# Nanobody mutations at a helical site on a carboxymuconolactone decarboxylase-like protein

A tyrosine marks this largely helical site, where two neighbouring phenylalanines of the starting nanobody's CDR3 loop meet the same target residue. The target is a carboxymuconolactone decarboxylase-like domain-containing protein from Bacillales. All structures and binding outcomes described here come from computation, not from experiment.

Target sequence: MRINAEQNLENYRKGIEQLNEHLPNAISEYNRFTGESFEGGEIDRPHKHLMALAISIKDGDEASITYHMDQCVAMECTDQQIYETMVVAAGYGGGSAMSQGVTAGLEILKQLRNR

Starting nanobody: QVQLQESGGGLVQAGGSLRLSCAASERLDSNYGVGWFRQGPGKEREFAAAIRLRDGRTYYADSVKGRFTISRDNDKNTVYLQMNSLKPDDTAVYYCAAQFLFFGFLTQNQRSYLYWGQGTQVTVSS

The predicted pose of the binder on its target:
Amino acid sequence: MRINAEQNLENYRKGIEQLNEHLPNAISEYNRFTGESFEGGEIDRPHKHLMALAISIKDGDEASITYHMDQCVAMECTDQQIYETMVVAAGYGGGSAMSQGVTAGLEILKQLRNR
Amino acid sequence: QVQLQESGGGLVQAGGSLRLSCAASERLDSNYGVGWFRQGPGKEREFAAAIRLRDGRTYYADSVKGRFTISRDNDKNTVYLQMNSLKPDDTAVYYCAAQFLFFGFLTQNQRSYLYWGQGTQVTVSS
């Protein structure tokens, strides 16, 4: 199946909208919790998204890989920072994380930088 | 920590206009939405309007649609609420608020907003 980064973001948003129609308080609290989790502190926001990118690559979660890559690009993370993050994920996740990083991860990065 | 400060409130005659400003102490990037809530006398706080910083998409409560316009400046540190055709029922404390937009999802539910201003009073006399 061909990777489409913009479609990944849109599919998640549509799904959350549907869930929000049925569970609006739970979705609102989740959105708030996520905002607090990624708020800049001793670790700034770009690095928090690099951390989440590594976790999502290790998990093979293409929706989360897309989202956190989008945040990294928007916050002007360099390609080198992203490559190092992929390698950290592979260091802990082994071959499956490496495969996710060098296939889905790199393709998503390419698409998001060419928007 | 982002701090929000409203300004521009005051007393205005029915049918008049006011422009509220919300200044952020730090630049909010594209993953935030900024909005306005209001609380009238004896009423619950309610959503009025919001703008998504990524692309400028706007959202309005039915009660203000067509009369209020939310906008932002080019550097995205200040958000404005232009309120036209004001009615006595628009009398309220207006709060600026910001939420993090996970996957770009903006909600009108105040539970999702992390940062809040202190509020500015708008009074519309008949």
């Amino acid at each position: 199946m061909r990777i489409n980064a913009e479609q990944n973001l849109e599919n998640y948003r549509k799904g959350i909208e549907q869930l929000n129609e049925h569970l609006p308080n739970a979705i609102s609290e989740y959105n708030r919790f996520t905002g607090e989790s990624f708020e800049g502190g001793e670790i700034d926001r770009p690095h928090k998204h690099l951390m989440a990118l590594a976790i999502s690559i290790k998990d093979g979660d293409e929706a989360s890989i897309t989202y956190h890559m989008d945040q990294c690009v928007a916050m002007e993370c360099t390609d080198q920072q992203i490559y190092e993050t992929m390698v950290v994920a592979a260091g802990y996740g082994g071959g499956s994380a490496m495969s996710q990083g060098v296939t889905a991860g790199l393709e998503i990065l390419k698409q998001l930088r060419n928007r | 920590q982002v701090q929000l400060q409203e300004s521009g409130g005051g007393l205005v005659q029915a049918g008049g206009s006011l422009r509220l400003s919300c200044a952020a102490s730090e630049r909010l990037d594209s993953n935030y939405g900024v909005g306005w809530f209001r609380q009238g006398p004896g009423k619950e706080r309610e959503f009025a309007a919001a703008i998504r910083l990524r692309d400028g998409r706007t959202y309005y409560a039915d009660s203000v649609k067509g009369r209020f316009t939310i906008s932002r400046d080019n550097d995205k540190n200040t958000v404005y609420l232009q309120m036209n055709s004001l009615k006595p029922d628009d009398t309220a404390v207006y709060y600026c608020a910001a939420q993090f937009l996970f996957f770009g999802f903006l909600t009108q539910n105040q539970r999702s907003y992390l940062y809040w201003g202190q509020g500015t009073q708008v009074t519309v006399s008949s």

Residues are numbered sequentially along each chain, without an antibody numbering scheme. At the start, binder Phe102 and Phe103 both rest against that tyrosine, target Tyr67, while binder Phe100 and Phe105 cover the surrounding helices. Salt bridges join binder Asp29, Arg54 and Arg111 to target Arg45, Asp70 and Glu29, respectively. Each trial mutates the best design so far, called the incumbent, and is compared with it.

## 1. Phe105→Leu

The CDR3 mutation Phe105→Leu is inferior by the score and is not kept. In the incumbent, the ring lies along target Ile16, Glu17 and Asn20. The variant cannot be placed with confidence, so its contacts are unknown. Leucine is also hydrophobic, which suggests that this stretch of helix calls for the breadth or flatness of a ring as well.

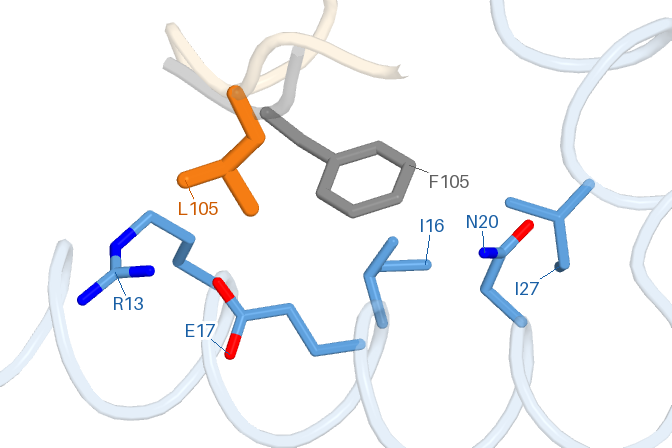
Phe105→Leu is overlaid on the earlier pose near target Ile16, Glu17 and Asn20, with the old side chain gray, the new one orange and target residues blue. Only one of the repeated predictions is pictured each time, with dashes for its possible hydrogen bonds; some don't hold up in repeat predictions, and the text doesn't count them.

## 2. Phe100→Gln and Arg111→Tyr

Together, Phe100→Gln and Arg111→Tyr in CDR3 are predicted to be damaging, and the starting design stands. Binder Phe100 covers target Thr34 and Gly35 and makes a backbone hydrogen bond to target Asn31. Binder Arg111 leans on target Asn25 and pairs with Glu29. No reliable pose emerges for the variant. Losing the nonpolar ring, the positive charge or both could account for the result.

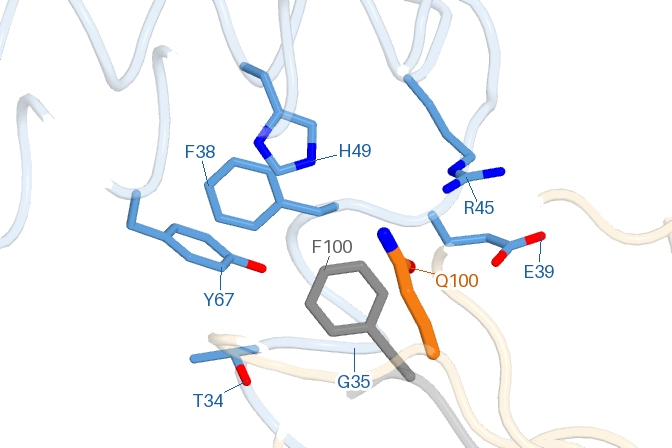
Phe100→Gln is shown with target Thr34, Gly35 and Phe38.

## 3. Asn31→Ser

Asn31→Ser, in the binder's CDR1, is superior by the score and enters the incumbent. The asparagine hydrogen-bonds only to target Gln71, whereas serine bonds to both Gln71 and Arg45. Its short side chain apparently positions a hydroxyl to serve both partners. The gain comes even though binder Arg111 no longer rests on target Asn25 and binder Tyr115 loses its hydrogen bond to target Glu39.

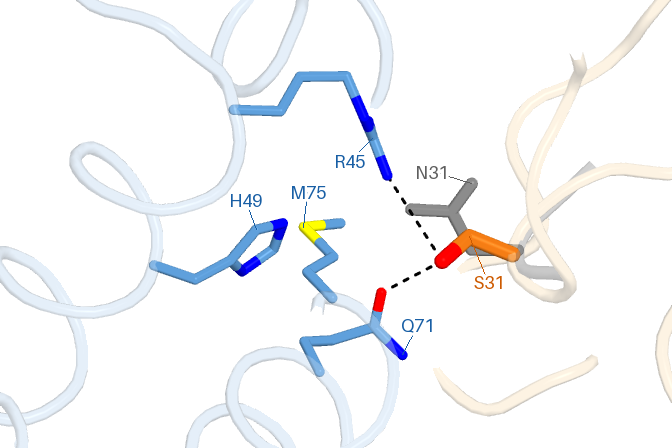
Binder Asn31→Ser appears beside target Arg45 and Gln71.

## 4. Phe105→Pro and Asn109→Tyr

The CDR3 pair Phe105→Pro and Asn109→Tyr is far inferior by the score and is discarded. Beforehand, binder Phe105 covers target Ile16, Glu17 and Asn20, and binder Asn109 sits against target Ser28 with a hydrogen bond. The variant's placement is too uncertain to interpret. Proline removes the aromatic ring and constrains the backbone, while tyrosine may be too bulky beside target Ser28, so either could be responsible.

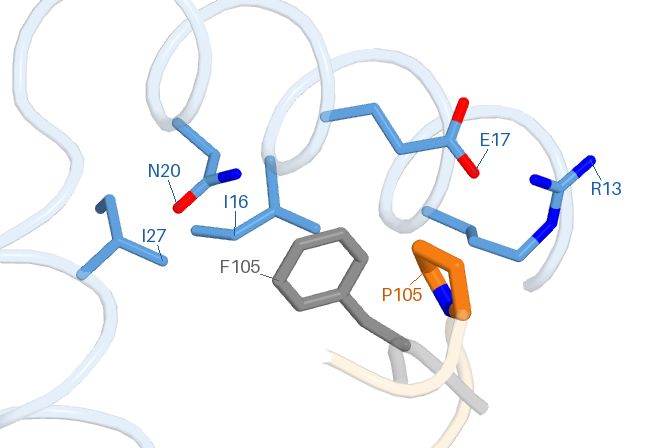
Phe105→Pro is superimposed on the earlier pose, alongside target Ile16, Glu17 and Asn20.

## 5. Gly104→Trp

Gly104→Trp, amid the phenylalanines of CDR3, is predicted to be advantageous and is carried forward. Glycine only grazes target Arg13, but the indole settles against target Tyr67 and Gln71, probably burying surface that had been left uncovered. Farther along the loop, binder Asn109 and Arg111 gain hydrogen bonds to target Asn25, and the arginine rests against it again.

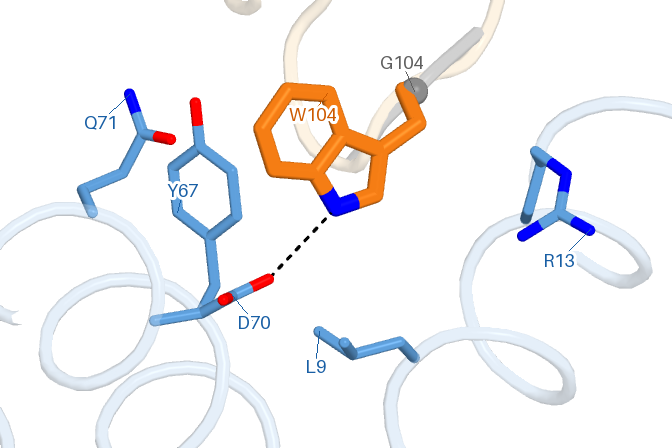
Gly104→Trp is drawn with target Arg13, Tyr67 and Gln71.

## 6. Ser31→Gly and Gln99→Asn

Combining Ser31→Gly in CDR1 with Gln99→Asn in CDR3 is predicted to be severely damaging, and neither is retained. Without its hydroxyl, binder position 31 loses the hydrogen bonds to target Arg45 and Gln71. Binder Asn99, one methylene shorter than glutamine, no longer bonds to target Asn31. Binder Trp104 also comes away from target Tyr67.

New contacts, including a salt bridge from binder Arg54 to target Glu6, evidently do not compensate. Both mutations remove polar contacts, and their shares of the loss cannot be separated.

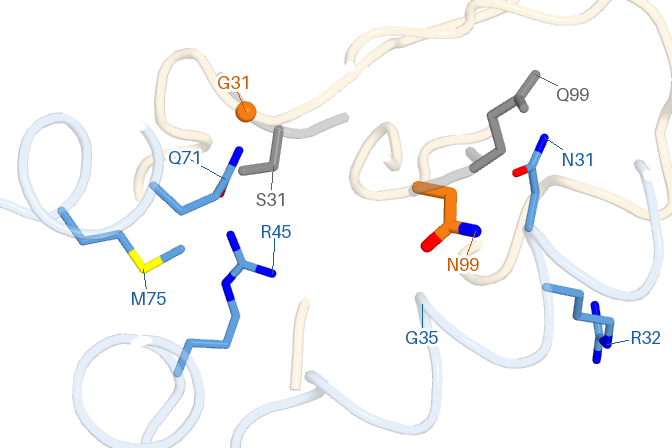
Ser31→Gly and Gln99→Asn are shown among target Asn31, Arg32, Gly35, Arg45 and Gln71.

## 7. Thr107→Asn and Leu114→Gln

With Thr107→Asn and Leu114→Gln in CDR3, the design is superior by the score and becomes the incumbent. Threonine makes only glancing contact with the target, whereas the longer Asn107 hydrogen-bonds to target Asn20 and Asn31 and rests on Ser28. Binder Leu114 lies over target Arg32, Gly35 and Glu36; glutamine keeps the Gly35 contact and bonds to that residue's backbone.

Amides seem well suited to this polar surface, although neither mutation can be credited alone. Meanwhile, binder Asn109 gives up its hydrogen bonds to target Asn25 and Ser28.

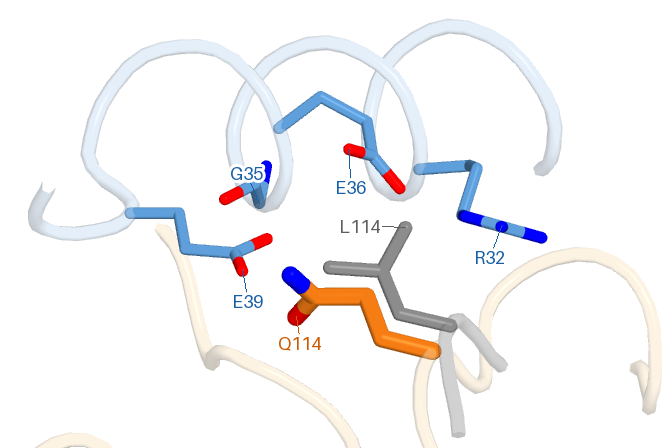
Leu114→Gln is seen next to target Arg32, Gly35 and Glu36.

## 8. Asp29→Met and Asn107→Gln

Asp29→Met in CDR1 and Asn107→Gln in CDR3 give a design far inferior by the score, which is set aside. The nanobody adopts a different pose. Binder position 29 trades its salt bridge with target Arg45 for contact with Pro24, and binder position 107 bonds to target Gln71 instead of Asn20 and Asn31. Removing the charge or lengthening the amide may each undermine the earlier arrangement.

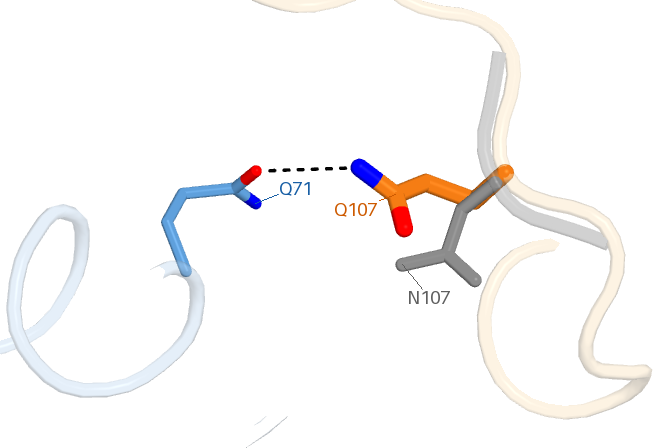
Asn107→Gln is shown with target Gln71, with the old binder laid onto the new pose.

## 9. Leu53→Phe and Trp104→Tyr

Leu53→Phe in CDR2 and Trp104→Tyr in CDR3 are jointly predicted to be advantageous, and both are kept. Binder position 53 has no consistent target contact before or after. In the incumbent, Trp104 by now lies against target Leu9, Tyr67 and Asp70 and hydrogen-bonds to Asp70. Tyrosine preserves the packing with target Leu9 and Tyr67 while bonding to both Asp70 and Gln71. The visible change is thus at position 104, but an indirect contribution from Phe53 remains possible.

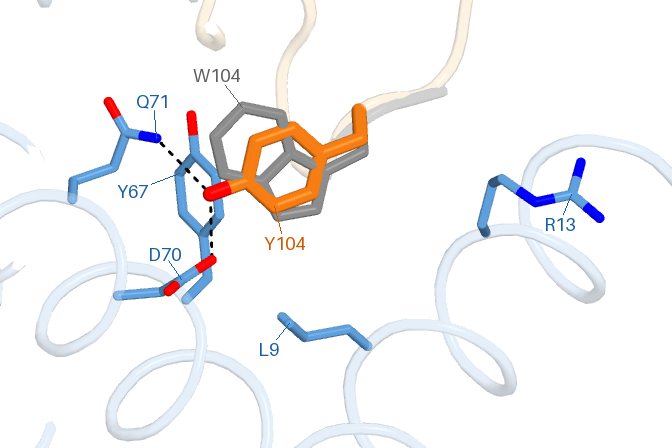
Trp104→Tyr appears with target Leu9, Tyr67, Asp70 and Gln71.

## 10. Tyr104→Phe

Tyr104→Phe is predicted to be tolerated, scoring about level with the incumbent, which keeps its tyrosine. Phenylalanine fits against target Leu9, Tyr67 and Asp70 without the hydrogen bonds to Asp70 and Gln71. The ring therefore seems to supply most of this position's value. The hydroxyl's bonds may do little more than repay the cost of removing it from water.

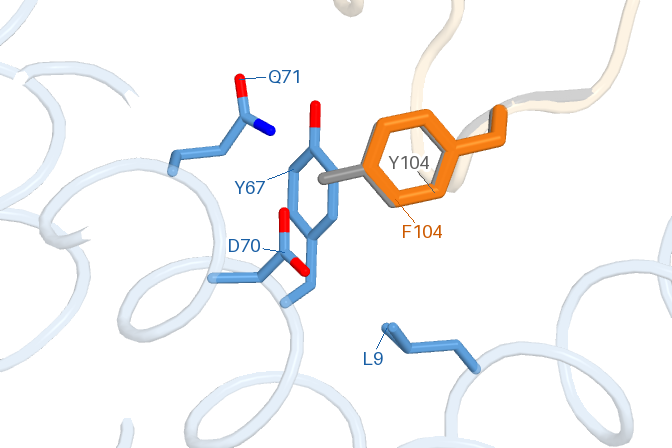
Tyr104→Phe is drawn beside target Leu9, Tyr67, Asp70 and Gln71.

## 11. Tyr104→Gly

Restoring the starting residue through Tyr104→Gly is far inferior by the score, so tyrosine stays. Its contacts with target Leu9, Tyr67, Asp70 and Gln71 disappear, and glycine merely brushes target Asn31, Thr34 and Gly35, in another part of the site. Binder Phe100 also leaves target Thr34 and Phe38, and binder Ser31 loses its bond to target Arg45. These wider losses suggest that the ring helps to seat the loop in this design.

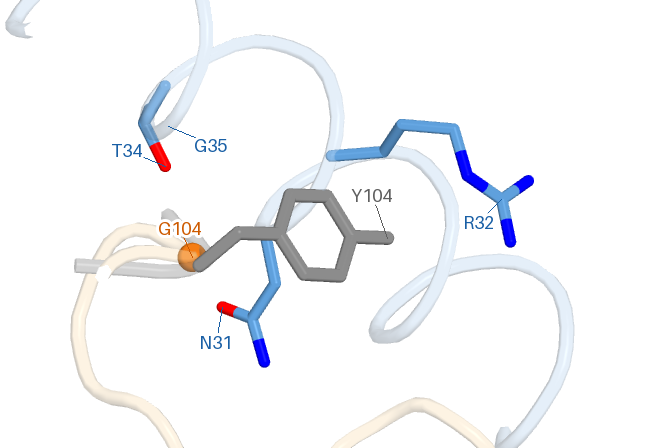
Tyr104→Gly is shown near target Asn31, Thr34 and Gly35, with the old binder overlaid on the new pose.

## 12. Phe105→Asp

Phe105→Asp is predicted to be strongly damaging and is rejected. The incumbent's ring spans target Arg13, Ile16, Glu17 and Asn20. The variant docks differently, its aspartate pairing with target Arg45, hydrogen-bonding to His49 and Tyr67, and touching Gln71. A small carboxylate is probably a poor match for nonpolar Ile16 and acidic Glu17 on the target. New polar contacts in an altered pose need not signal a better design.

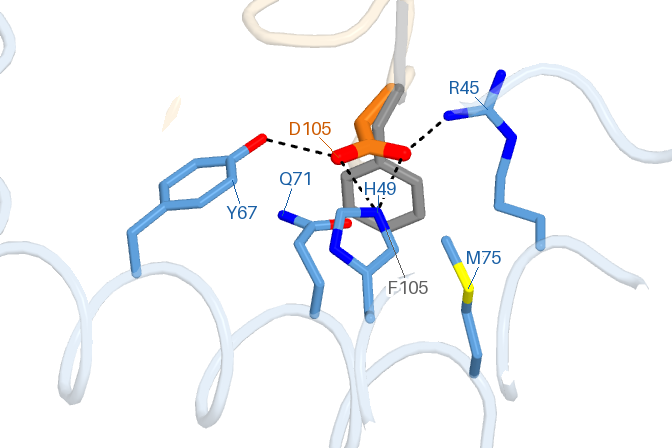
Phe105→Asp appears with target Arg45, His49, Tyr67 and Gln71, with the old binder superimposed on the new pose.

## 13. Arg54→Tyr

By the score, the CDR2 mutation Arg54→Tyr is far inferior, and the incumbent is unchanged. The arginine forms salt bridges with target Glu6 and Asp70, despite lying near the like charge of target Arg115. With tyrosine the pose changes, and the new side chain lies against target Arg32 and hydrogen-bonds to it. The salt bridges plausibly help to orient the nanobody, outweighing the nearby repulsion.

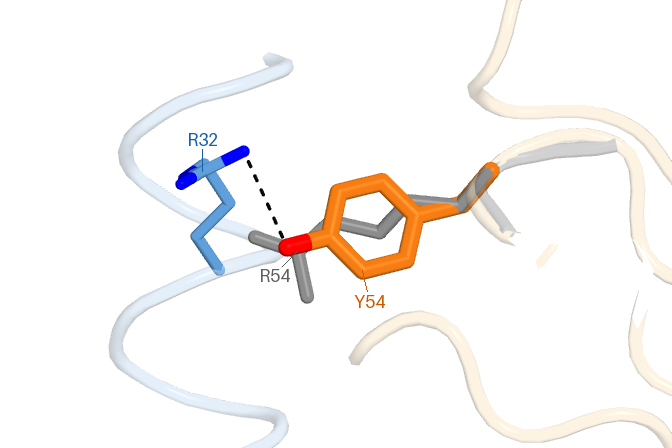
Arg54→Tyr is drawn with target Arg32, with the old binder laid onto the new pose.

## 14. Arg54→Lys and Phe103→Leu

Arg54→Lys in CDR2 with Phe103→Leu in CDR3 is predicted to be highly damaging, and the pair is dropped. Lysine remains near target Arg115 but lacks the salt bridges to Glu6 and Asp70, so positive charge alone may not replace arginine's reach and forked end.

Binder Phe103 nestles among target Leu9, Tyr12, Ala63 and Tyr67; leucine keeps Tyr12 and Tyr67 and adds Arg13, but loses the other two. Binder Ser31 also loses its bond to target Arg45. Either mutation, or both, could drive the decline.

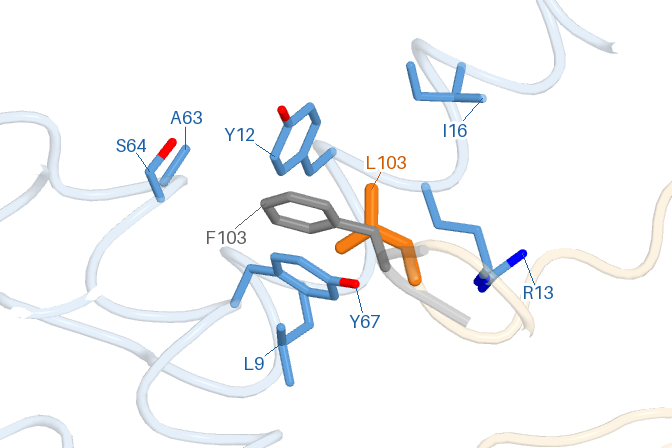
Phe103→Leu is shown among target Leu9, Tyr12, Arg13, Ala63 and Tyr67.

## 15. Tyr115→Ala

Tyr115→Ala, at the end of the binder's CDR3, is predicted to be tolerated but brings no clear gain and is not adopted. The tyrosine only skims target Glu39, and alanine makes no lasting contact. Other contacts shift: binder Phe100 exchanges target Thr34 and Phe38 for Glu39, and binder Gln114 loses its bond to target Gly35, while backbone hydrogen bonds form elsewhere. This peripheral ring appears dispensable.

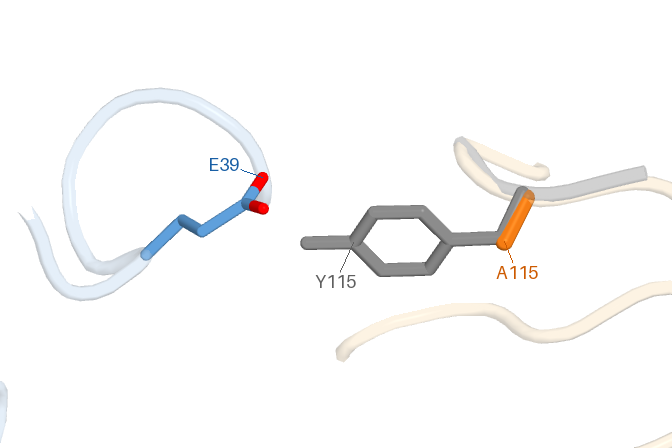
Binder Tyr115→Ala is seen beside target Glu39.

## 16. Tyr104→Lys

The Tyr104→Lys variant is far inferior by the score and does not replace the incumbent. Lysine still touches target Leu9 and gains a salt bridge to Glu6, but gives up the packing against Tyr67 and the bonds to Asp70 and Gln71. Binder Phe100 and Phe102 also lose contact with target Thr34 and Phe38, respectively. Since phenylalanine manages without those hydrogen bonds, the missing ring or the added charge is the likelier cause.

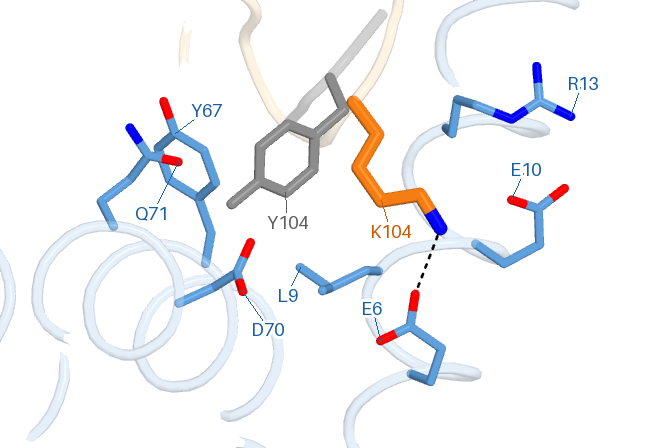
Tyr104→Lys is drawn with target Glu6, Leu9, Tyr67, Asp70 and Gln71.

## The best design and what the target favors

The overall best design comes from trial 9. It is far superior to the start by the score, and its interface is predicted with confidence. Its net mutations are Asn31→Ser, Leu53→Phe, Gly104→Tyr, Thr107→Asn and Leu114→Gln.

Final nanobody: QVQLQESGGGLVQAGGSLRLSCAASERLDSSYGVGWFRQGPGKEREFAAAIRFRDGRTYYADSVKGRFTISRDNDKNTVYLQMNSLKPDDTAVYYCAAQFLFFYFLNQNQRSYQYWGQGTQVTVSS

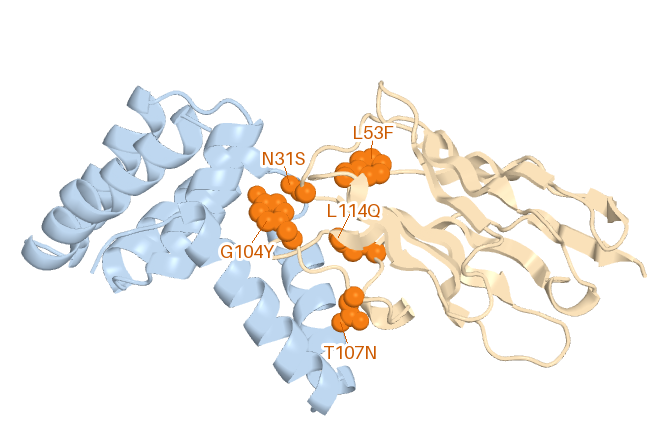
The final complex shows the target in pale blue and the binder in pale orange, with side chains that differ from the start as orange spheres.

The predictions favor an aromatic CDR3 core, with binder positions 100 and 102 to 105 spread over target Tyr67 and the neighbouring helices. The evidence is clearest at binder position 104, where tyrosine, phenylalanine and tryptophan all serve, and at 105, where phenylalanine is preferred to leucine and aspartate. Support for Phe100 and Phe103 comes from paired mutations, and for Phe102 from contacts alone.

Around this core, the predictions favor polar side chains of suitable length. On the binder, these are Arg54 facing target Glu6 and Asp70, and Ser31 between target Arg45 and Gln71. Paired mutations also support binder Asp29, Gln99, Asn107, Arg111 and Gln114, whereas position 115 can do without its ring.

The changes to avoid, for predicted binding, are glycine or lysine at 104, loss of the aromatic ring at 105, and replacements of Arg54 that forfeit its salt bridges.